Reshaping a minibinder against the PARP9 macro domain

A phenylalanine stands out from one helix of the macro domain of human PARP9, a protein mono-ADP-ribosyltransferase. Leucines and a glycine-rich loop lie beside it, and charged side chains line the edge of the patch. This was the site for a helical minibinder of 85 residues. Every structure and effect described here came from a predictive model, and none was measured.

Target sequence: LQVFRKMLTPRIELSVWKDDLTTHAVDAVVNAANEDLLHGGGLALALVKAGGFEIQEESKQFVARYGKVSAGEIAVTGAGRLPCKQIIHAVGPRWMEWDKQGCTGKLQRAIVSILNYVIYKNTHIKTVAIPALSSGIFQFPLNLCTKTIVETIRVSLQGKPMMSNLKEIHLVSNEDPTVAAFKAASEFIL

Starting binder sequence: MEKFAKDLADALIDIIKALFKSGKYSADELYKAFSDAFEILYSTAKGLVEKGLISKKDAYDGIFKFFDEFDKLTKTKEFKELLKQ

The two are predicted to dock like this:
Amino acid sequence: LQVFRKMLTPRIELSVWKDDLTTHAVDAVVNAANEDLLHGGGLALALVKAGGFEIQEESKQFVARYGKVSAGEIAVTGAGRLPCKQIIHAVGPRWMEWDKQGCTGKLQRAIVSILNYVIYKNTHIKTVAIPALSSGIFQFPLNLCTKTIVETIRVSLQGKPMMSNLKEIHLVSNEDPTVAAFKAASEFIL
Amino acid sequence: MEKFAKDLADALIDIIKALFKSGKYSADELYKAFSDAFEILYSTAKGLVEKGLISKKDAYDGIFKFFDEFDKLTKTKEFKELLKQ
């Protein structure tokens, strides 16, 4: 169920969806990952259950080869049996009440890392689905989280006109409060 | 042997629950215990699959049971309160 859409550039549309990310039809799905890429809970676990344990095995191999994934960074794996082509495991910050600006900065960096990947690194990705990173177990306040994600996307696309194959950014959750927060942030900011 | 991965998963999650209930450990320490327990479960189940003693399905079922039980723990009110510390 799409509840918002708007063209951010002449070629790129942002939309908000109530949907199950494990079945959402896009080229790349963003996972809300931890630094160890240990997909043991929440959305990450749902993705591994639906796509198969090879997602966890590839994630373990990535960490063994390249080390842990810092907040603000990403790792990419295959998608197993998921309909998408790739999973982008993005590590958002754990919320620290005494460092709201630092946490916001790390979430911004995670979004920029996702966008740099789909725009510049893998030009075969035309559609990407992004969840509310850090809003679950990592406890980032939901409204600030969705606001930060939407604003970072807006600024990133506005500041750098470029040729890319990216056509659609989907903000996706199966939880009504999160969908409402994404929709409200999109309506206010865009 | 077919239930071994599930029985090991049960034992490991019981240890994590006991650590949590003790009140002695931070959320970070509990996540480390979870990560360490996963490594034990994974390496053991993988070894048994390689020796033909259990199937891949039995290994995966045990690992997913372990994940499900920890996921349930992290969703409790008490665990969420610990995360705020």

That phenylalanine, the target's Phe53, was initially surrounded by Phe38 and Tyr42 from binder helix 2 and by Tyr60, Ile63 and Phe64 from helix 3. The binder's Phe67 lay against target Leu38, Gly40 and Leu45, while its Glu39 and Asp68 paired with target Lys60 and Lys49. Each mutant was made from the running best, at first the starting design, and compared with it.

The first mutant combined Y31M in helix 2 with K84Q in helix 4 and was predicted to be harmful. Tyr31 had grazed the target's Ile137, whereas Met31 brushed Asn34 and Arg94. Gln84 settled more closely against target Gln139 than the lysine had, but the binder's Leu83 lost that same partner, and its Phe34 left target Gly40. A new salt bridge from binder Asp28 to target Arg94 apparently did not compensate. Neither substitution was kept.

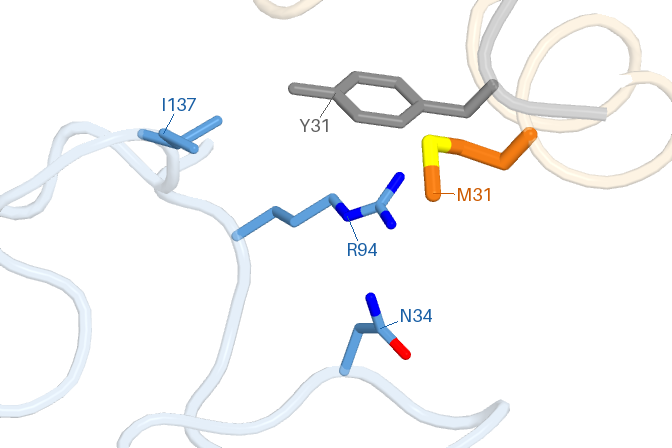
Y31M, with the old side chain in gray, the new one in orange, and target residues Asn34, Arg94 and Ile137 in blue. Throughout, dashed lines are the polar contacts of just the one model drawn; only those that persist from model to model count as bonds in the text.

S35N in helix 2, together with Q85D at the binder's C-terminus, was also predicted to be harmful. Ser35 had only skimmed the target's Asp36 and Leu38, and Asn35 formed a hydrogen bond to the first and rested on the second. Position 85 had no lasting contact in either form. These contacts did not explain the loss, a reminder that an added hydrogen bond need not improve a design.

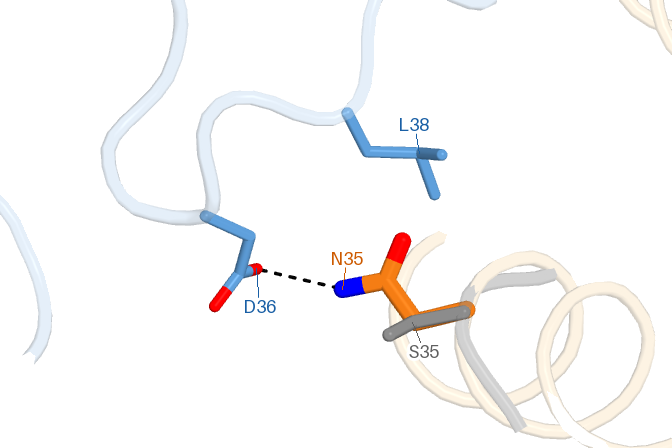
S35N beside target residues Asp36 and Leu38.

The pair D58E and D68E, both in helix 3, was predicted to be slightly helpful. Each substitution lengthened an acidic side chain by one methylene group. Position 58 stayed clear of the target, and Glu68 kept the salt bridge that Asp68 had made with target Lys49. The extra reach may have eased that pairing, although the two changes were not separated. This mutant became the running best.

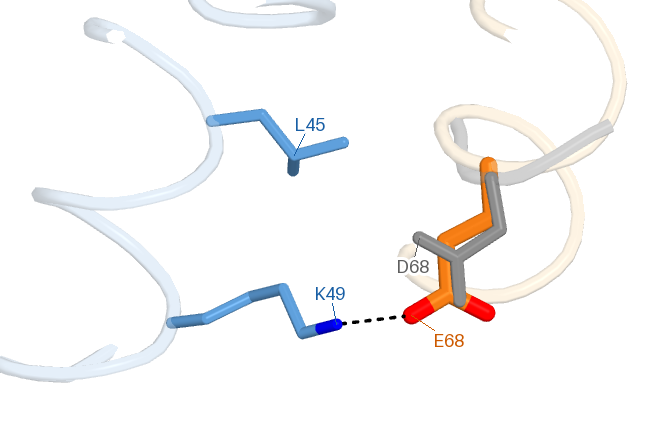
D68E with target residues Leu45 and Lys49.

A mutant carrying S35V and E39D, both in helix 2, was predicted to be harmless, with no real gain. Val35 sat against the target's Asp36 and Leu38 more fully than serine had, and Asp39 preserved the salt bridge to target Lys60. Nearby, the binder's Tyr31 gained hydrogen bonds to target Asn34 and Asp36, while its Phe34 lost Gly40. The interface looked richer without faring better, so the running best was unchanged.

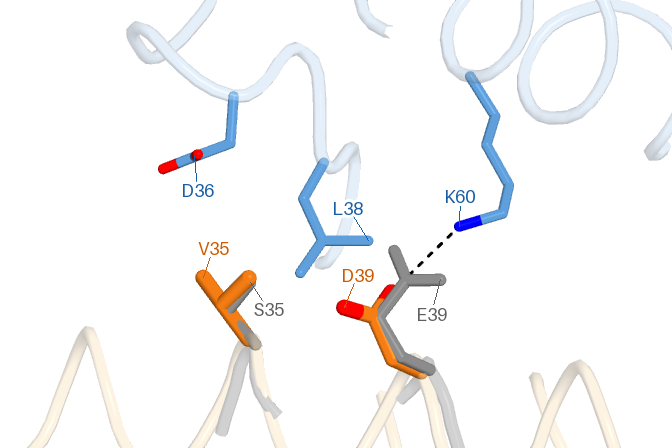
S35V and E39D with target residues Asp36, Leu38 and Lys60.

Next came D14N in helix 1 with Y31H and S35V, a combination predicted to be harmless. Position 14 lay off the interface. Where Tyr31 had been in faint contact with the target's Arg94 and Ile137, His31 leaned on Asn34 and hydrogen-bonded to Asp36, and Val35 again covered Asp36 and Leu38. Closer contact with this target loop once more brought no clear benefit, and nothing was carried forward.

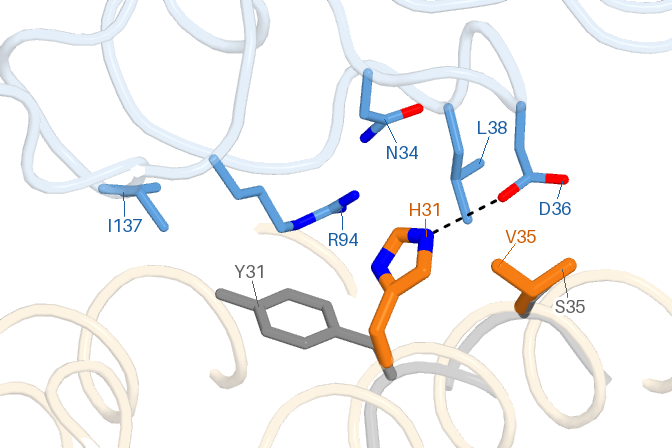
Y31H and S35V among target residues Asn34, Asp36, Leu38, Arg94 and Ile137.

Y42R in helix 2 and F67H in helix 3 were together predicted to be very harmful. Tyr42 had rested on the target's Phe53 and Lys60, and Phe67 on Leu38, Gly40 and Leu45. The mutant could not be placed reliably on the target, so there were no new contacts to read. A polar histidine is plausibly a poor partner for leucines, but exchanging an aromatic ring for a positive charge beside Lys60 could also have contributed.

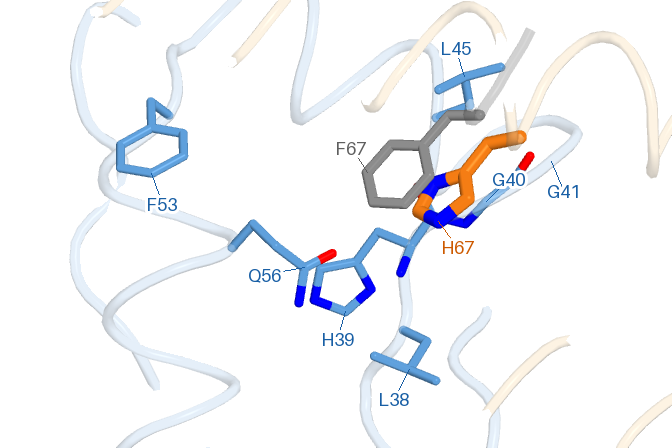
F67H with target residues including Leu38, Gly40, Leu45 and Phe53.

The mutant with I63V and F67E, both in helix 3, was likewise predicted to be very harmful. Again no trustworthy arrangement of the complex emerged. Valine shortened a side chain that had touched target Phe53, and glutamate put a charge where a phenyl ring had met target Leu38 and Leu45. Burying a carboxylate without a partner is costly, which made F67E the likelier cause, though it was not tested alone.

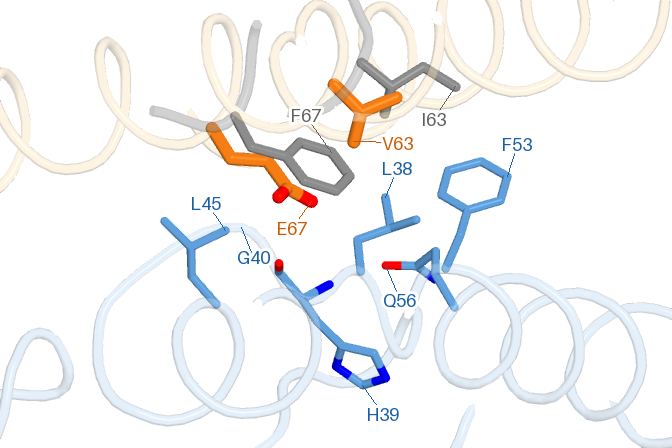
F67E and I63V with target residues including Leu38, Leu45, Phe53 and Gln56.

Combining Y31F and F34I in helix 2 with D71N in helix 3 was predicted to be very harmful. Phe31 lay against the target's Arg94. Ile34 hardly reached target Leu38, whereas Phe34 had covered both Leu38 and Gly40. Asn71 kept the aspartate's contacts with target Gly41 and Leu45 and its hydrogen bond to the Gly42 backbone. Elsewhere, binder Phe38 lost target Phe53, and binder Phe64 lost Leu45. Thinner hydrophobic packing may have been responsible, or a neutral amide may have suited the glycine loop less well than a carboxylate.

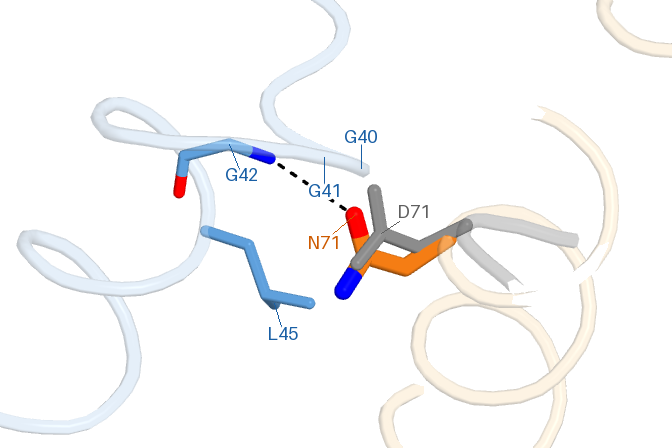
D71N beside target residues Gly40, Gly41, Gly42 and Leu45.

S35V paired with I63F was predicted to be helpful. Val35 made its familiar contacts with the target's Asp36 and Leu38, and the binder's Tyr31 again hydrogen-bonded to Asn34 and Asp36. Phe63 met target Phe53, as isoleucine had, while a few contacts lapsed, including that of binder Tyr42 with Phe53. Since earlier mutants containing S35V had made no headway, the larger side chain against Phe53 was a reasonable explanation, alone or in concert with the valine. Both substitutions entered the running best.

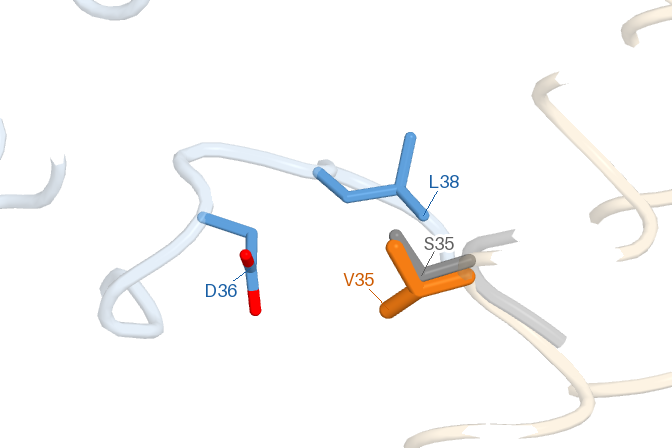
S35V beside target residues Asp36 and Leu38.

A27S and E50K in helix 2, along with F63M, were predicted to be harmless. Positions 27 and 50 made no lasting contact with the target. Met63 stayed on target Phe53, and the binder's Phe64 regained target Leu45. Methionine is long, flexible and comfortable against aromatic rings, which may be why it could stand in for phenylalanine. With no advantage to the mutant, Phe63 remained.

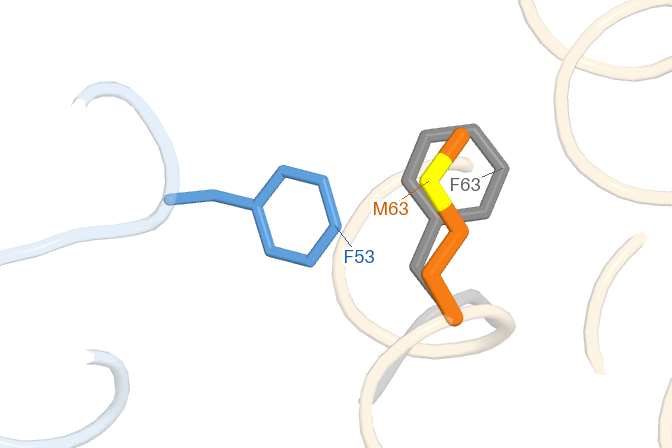
F63M next to the target's Phe53.

The helix 2 substitutions E39D and L48V were predicted to be harmless as well. Asp39 paired with target Lys60 just as Glu39 had, and position 48 was away from the interface. Binder Tyr60 lost a hydrogen bond to target Glu57, while binder Phe64 picked up Leu45. The target's lysine seemed to accept an acid of either length. The running best stayed as it was.

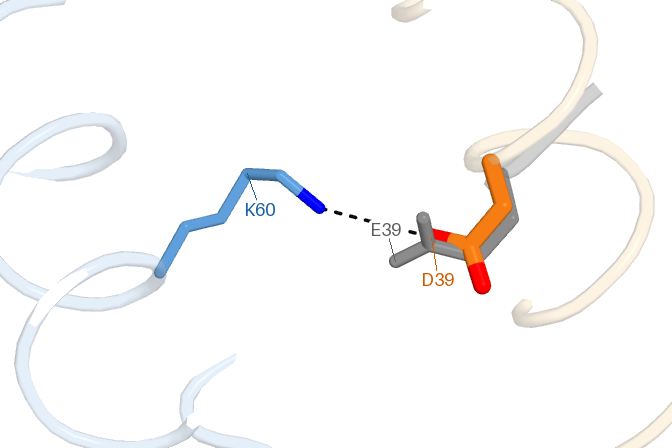
E39D next to the target's Lys60.

K6E and I16L in helix 1, combined with the reversion F63I, were predicted to be harmful. Neither helix 1 position engaged the target. Ile63 still touched target Phe53, but the binder's Phe67 lost His39 and Phe53, and its Tyr60 lost the bond to Glu57, even as Tyr42 and Phe64 recovered older contacts. This supported the idea that phenylalanine or methionine fits position 63 better than a beta-branched residue, although effects of the other substitutions on the binder's fold could not be excluded.

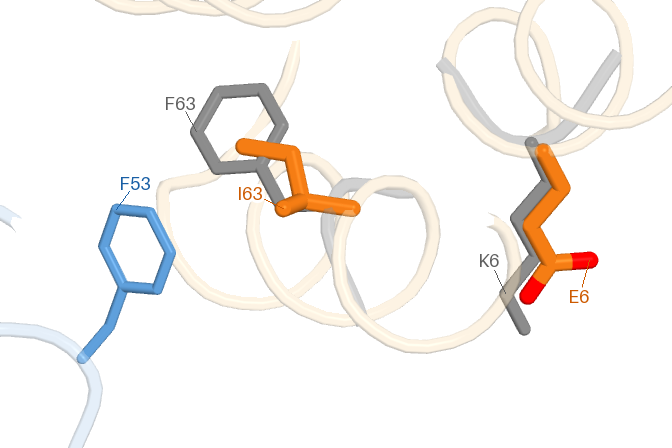
F63I and K6E, shown with the target's Phe53.

A mutant with Y31H in helix 2 and Y60K in helix 3 was predicted to be harmless. His31 kept the tyrosine's contact with target Asn34 and its hydrogen bond to Asp36, though not the bond to Asn34. The binder's new Lys60 lay along target Phe53 but made no bond to Glu57. Among the gains elsewhere was a backbone hydrogen bond between binder Lys80 and target Gln139. Both mutated positions appeared to have some latitude, but neither substitution was adopted.

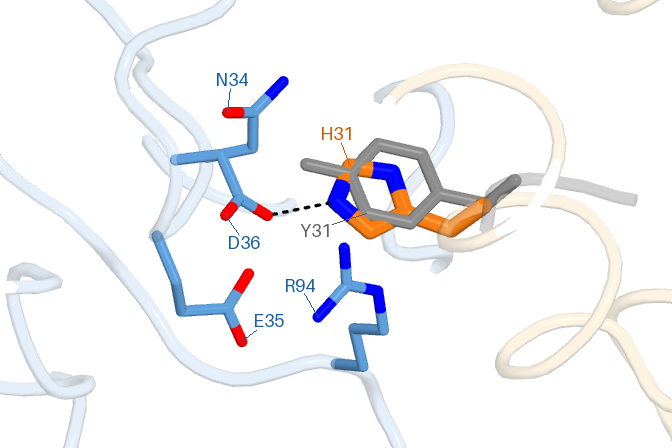
Y31H with target residues Asn34, Glu35, Asp36 and Arg94.

F38W in helix 2 together with F67H was predicted to be very harmful. In the running best, Phe38 bridged the target's Leu38 and Phe53, and Phe67 was nested among Leu38, His39, Gly40, Leu45, Phe53 and Gln56. The mutant had no dependable placement on the target. Tryptophan may have crowded this shared patch while histidine made it more polar, but their effects could not be told apart.

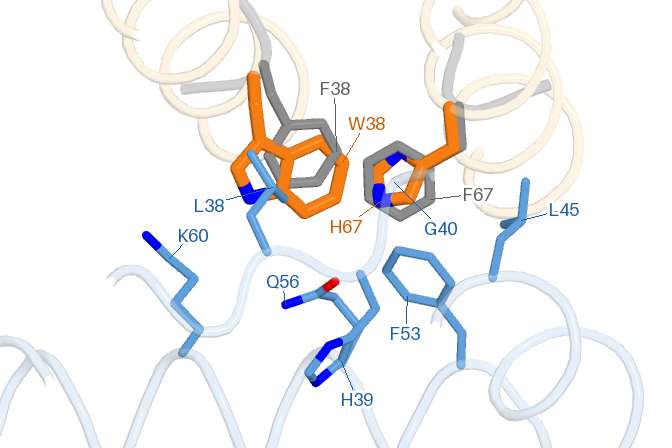
F67H and F38W with target residues including Leu38, Leu45, Phe53 and Lys60.

At the same positions, F38L and F67I were predicted to be very harmful too. Both rings that had reached target Leu38 and Phe53 were gone, and the binder's position became too uncertain for its contacts to be interpreted. Because leucine and isoleucine are nonpolar, hydrophobicity alone seemed insufficient. The size or flat shape of phenylalanine probably mattered at one or both positions.

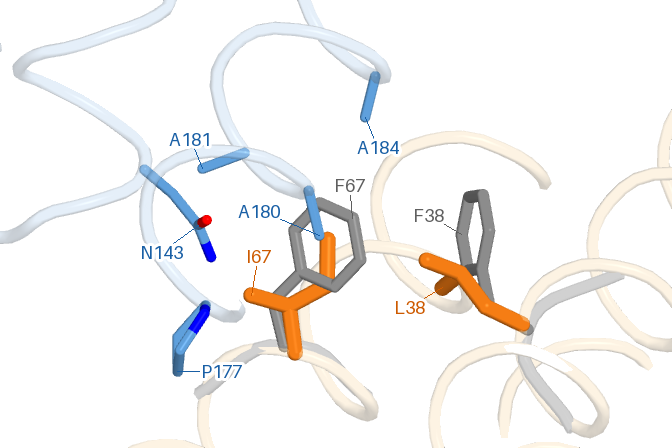
F67I and F38L, with the old binder laid onto the new pose, near target residues Asn143, Pro177, Ala180, Ala181 and Ala184.

K21E in helix 1, E39D in helix 2 and F70W in helix 3 were jointly predicted to be helpful. Position 21 stayed off the target, Asp39 retained the salt bridge to target Lys60, and Trp70 only grazed target Gly40, as Phe70 had. The contacts did not account for the gain. E39D had appeared in two harmless mutants, which pointed tentatively toward the other substitutions or the combination. All three passed into the running best.

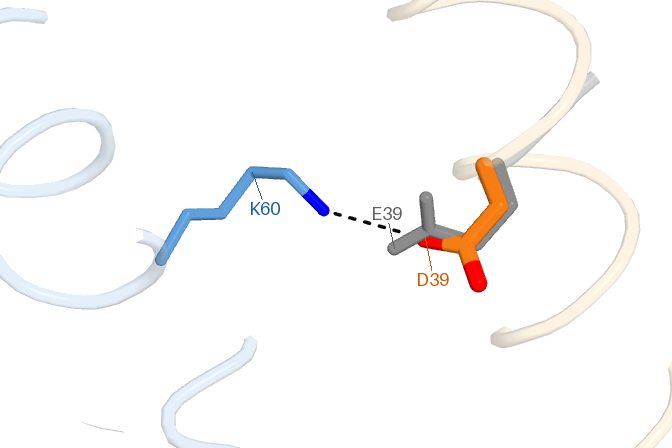
E39D with the target's Lys60.

I16V in helix 1 with K32E in helix 2 was predicted to be harmless. Neither position held a contact with the target before or after, and the only addition was closer packing of binder Glu68 against target Lys49. The smaller side chain and the reversed charge were apparently tolerated, but they were not retained.

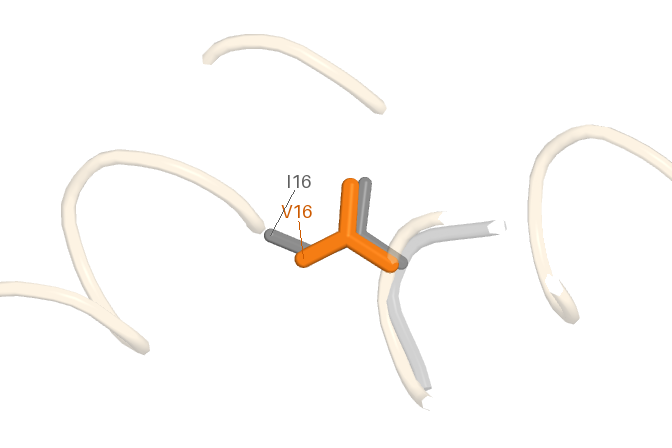
I16V on the binder, with no target residue near enough to be drawn.

M1L at the N-terminus and D14N in helix 1 were also predicted to be harmless. Both lay outside the interface. The binder's Phe38 gained a contact with target Lys60, and its Glu68 drew closer to Lys49, without appreciable effect. The running best was left unchanged.

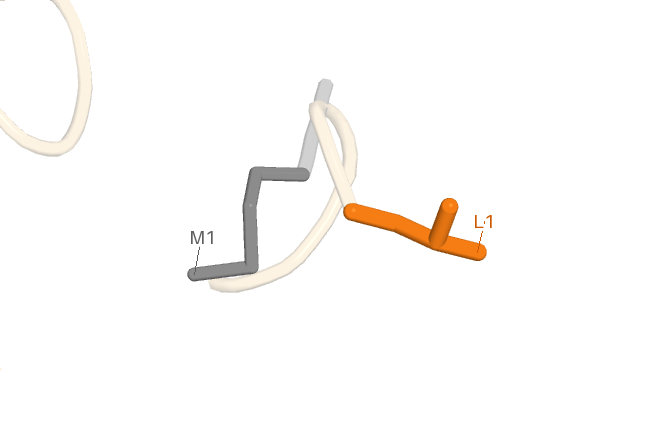
M1L on the binder, with no target residue near enough to be drawn.

The best design overall carried K21E, S35V, E39D, D58E, I63F, D68E and F70W. Taken together, these substitutions were predicted to be very helpful relative to the start, and the interface was modelled with confidence.

Final binder sequence: MEKFAKDLADALIDIIKALFESGKYSADELYKAFVDAFDILYSTAKGLVEKGLISKKEAYDGFFKFFEEWDKLTKTKEFKELLKQ

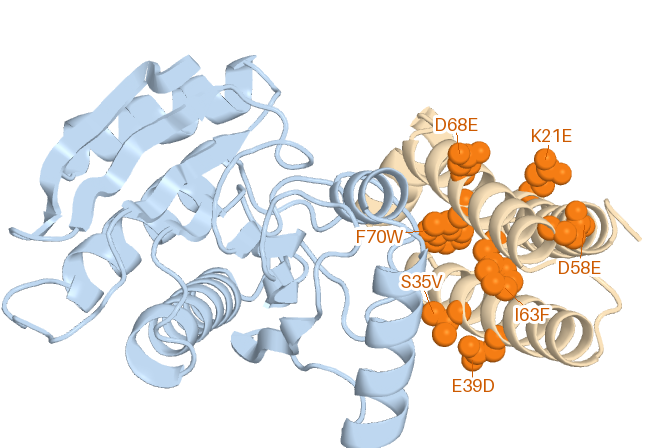
The whole final complex, with the target in pale blue, the binder in pale orange, and side chains that differ from the start as orange spheres.

The predictions favored a binder that gathered aromatic side chains around the target's Phe53, Leu38 and Leu45. Binder Phe38 and Phe67 formed the center, supported by Phe34, Tyr60 and Phe64, and position 63 did best with phenylalanine or methionine. At the edge, the favored designs offered an acid of either length at position 39 to target Lys60, a glutamate at 68 to Lys49, Asp71 to the backbone of the glycine loop, and Tyr42 to Glu57. Binder Val35 and a tyrosine or histidine at 31 suited the target loop from Asn34 to Leu38, while binder Thr74 and Leu83 covered Ile137. Trp70 and Glu21 belonged to the best design, though their roles remained unexplained.

Above all, the predictions argued against replacing Phe67: every mutant that did so, whether with a polar, charged or aliphatic residue, fared far worse, although each also changed another interface position. They likewise discouraged beta-branched residues at 63 and the joint replacement of Tyr31, Phe34 and Asp71. Mutants altered only away from the interface made little difference, and extra hydrogen bonds at the rim were no guarantee of a better design.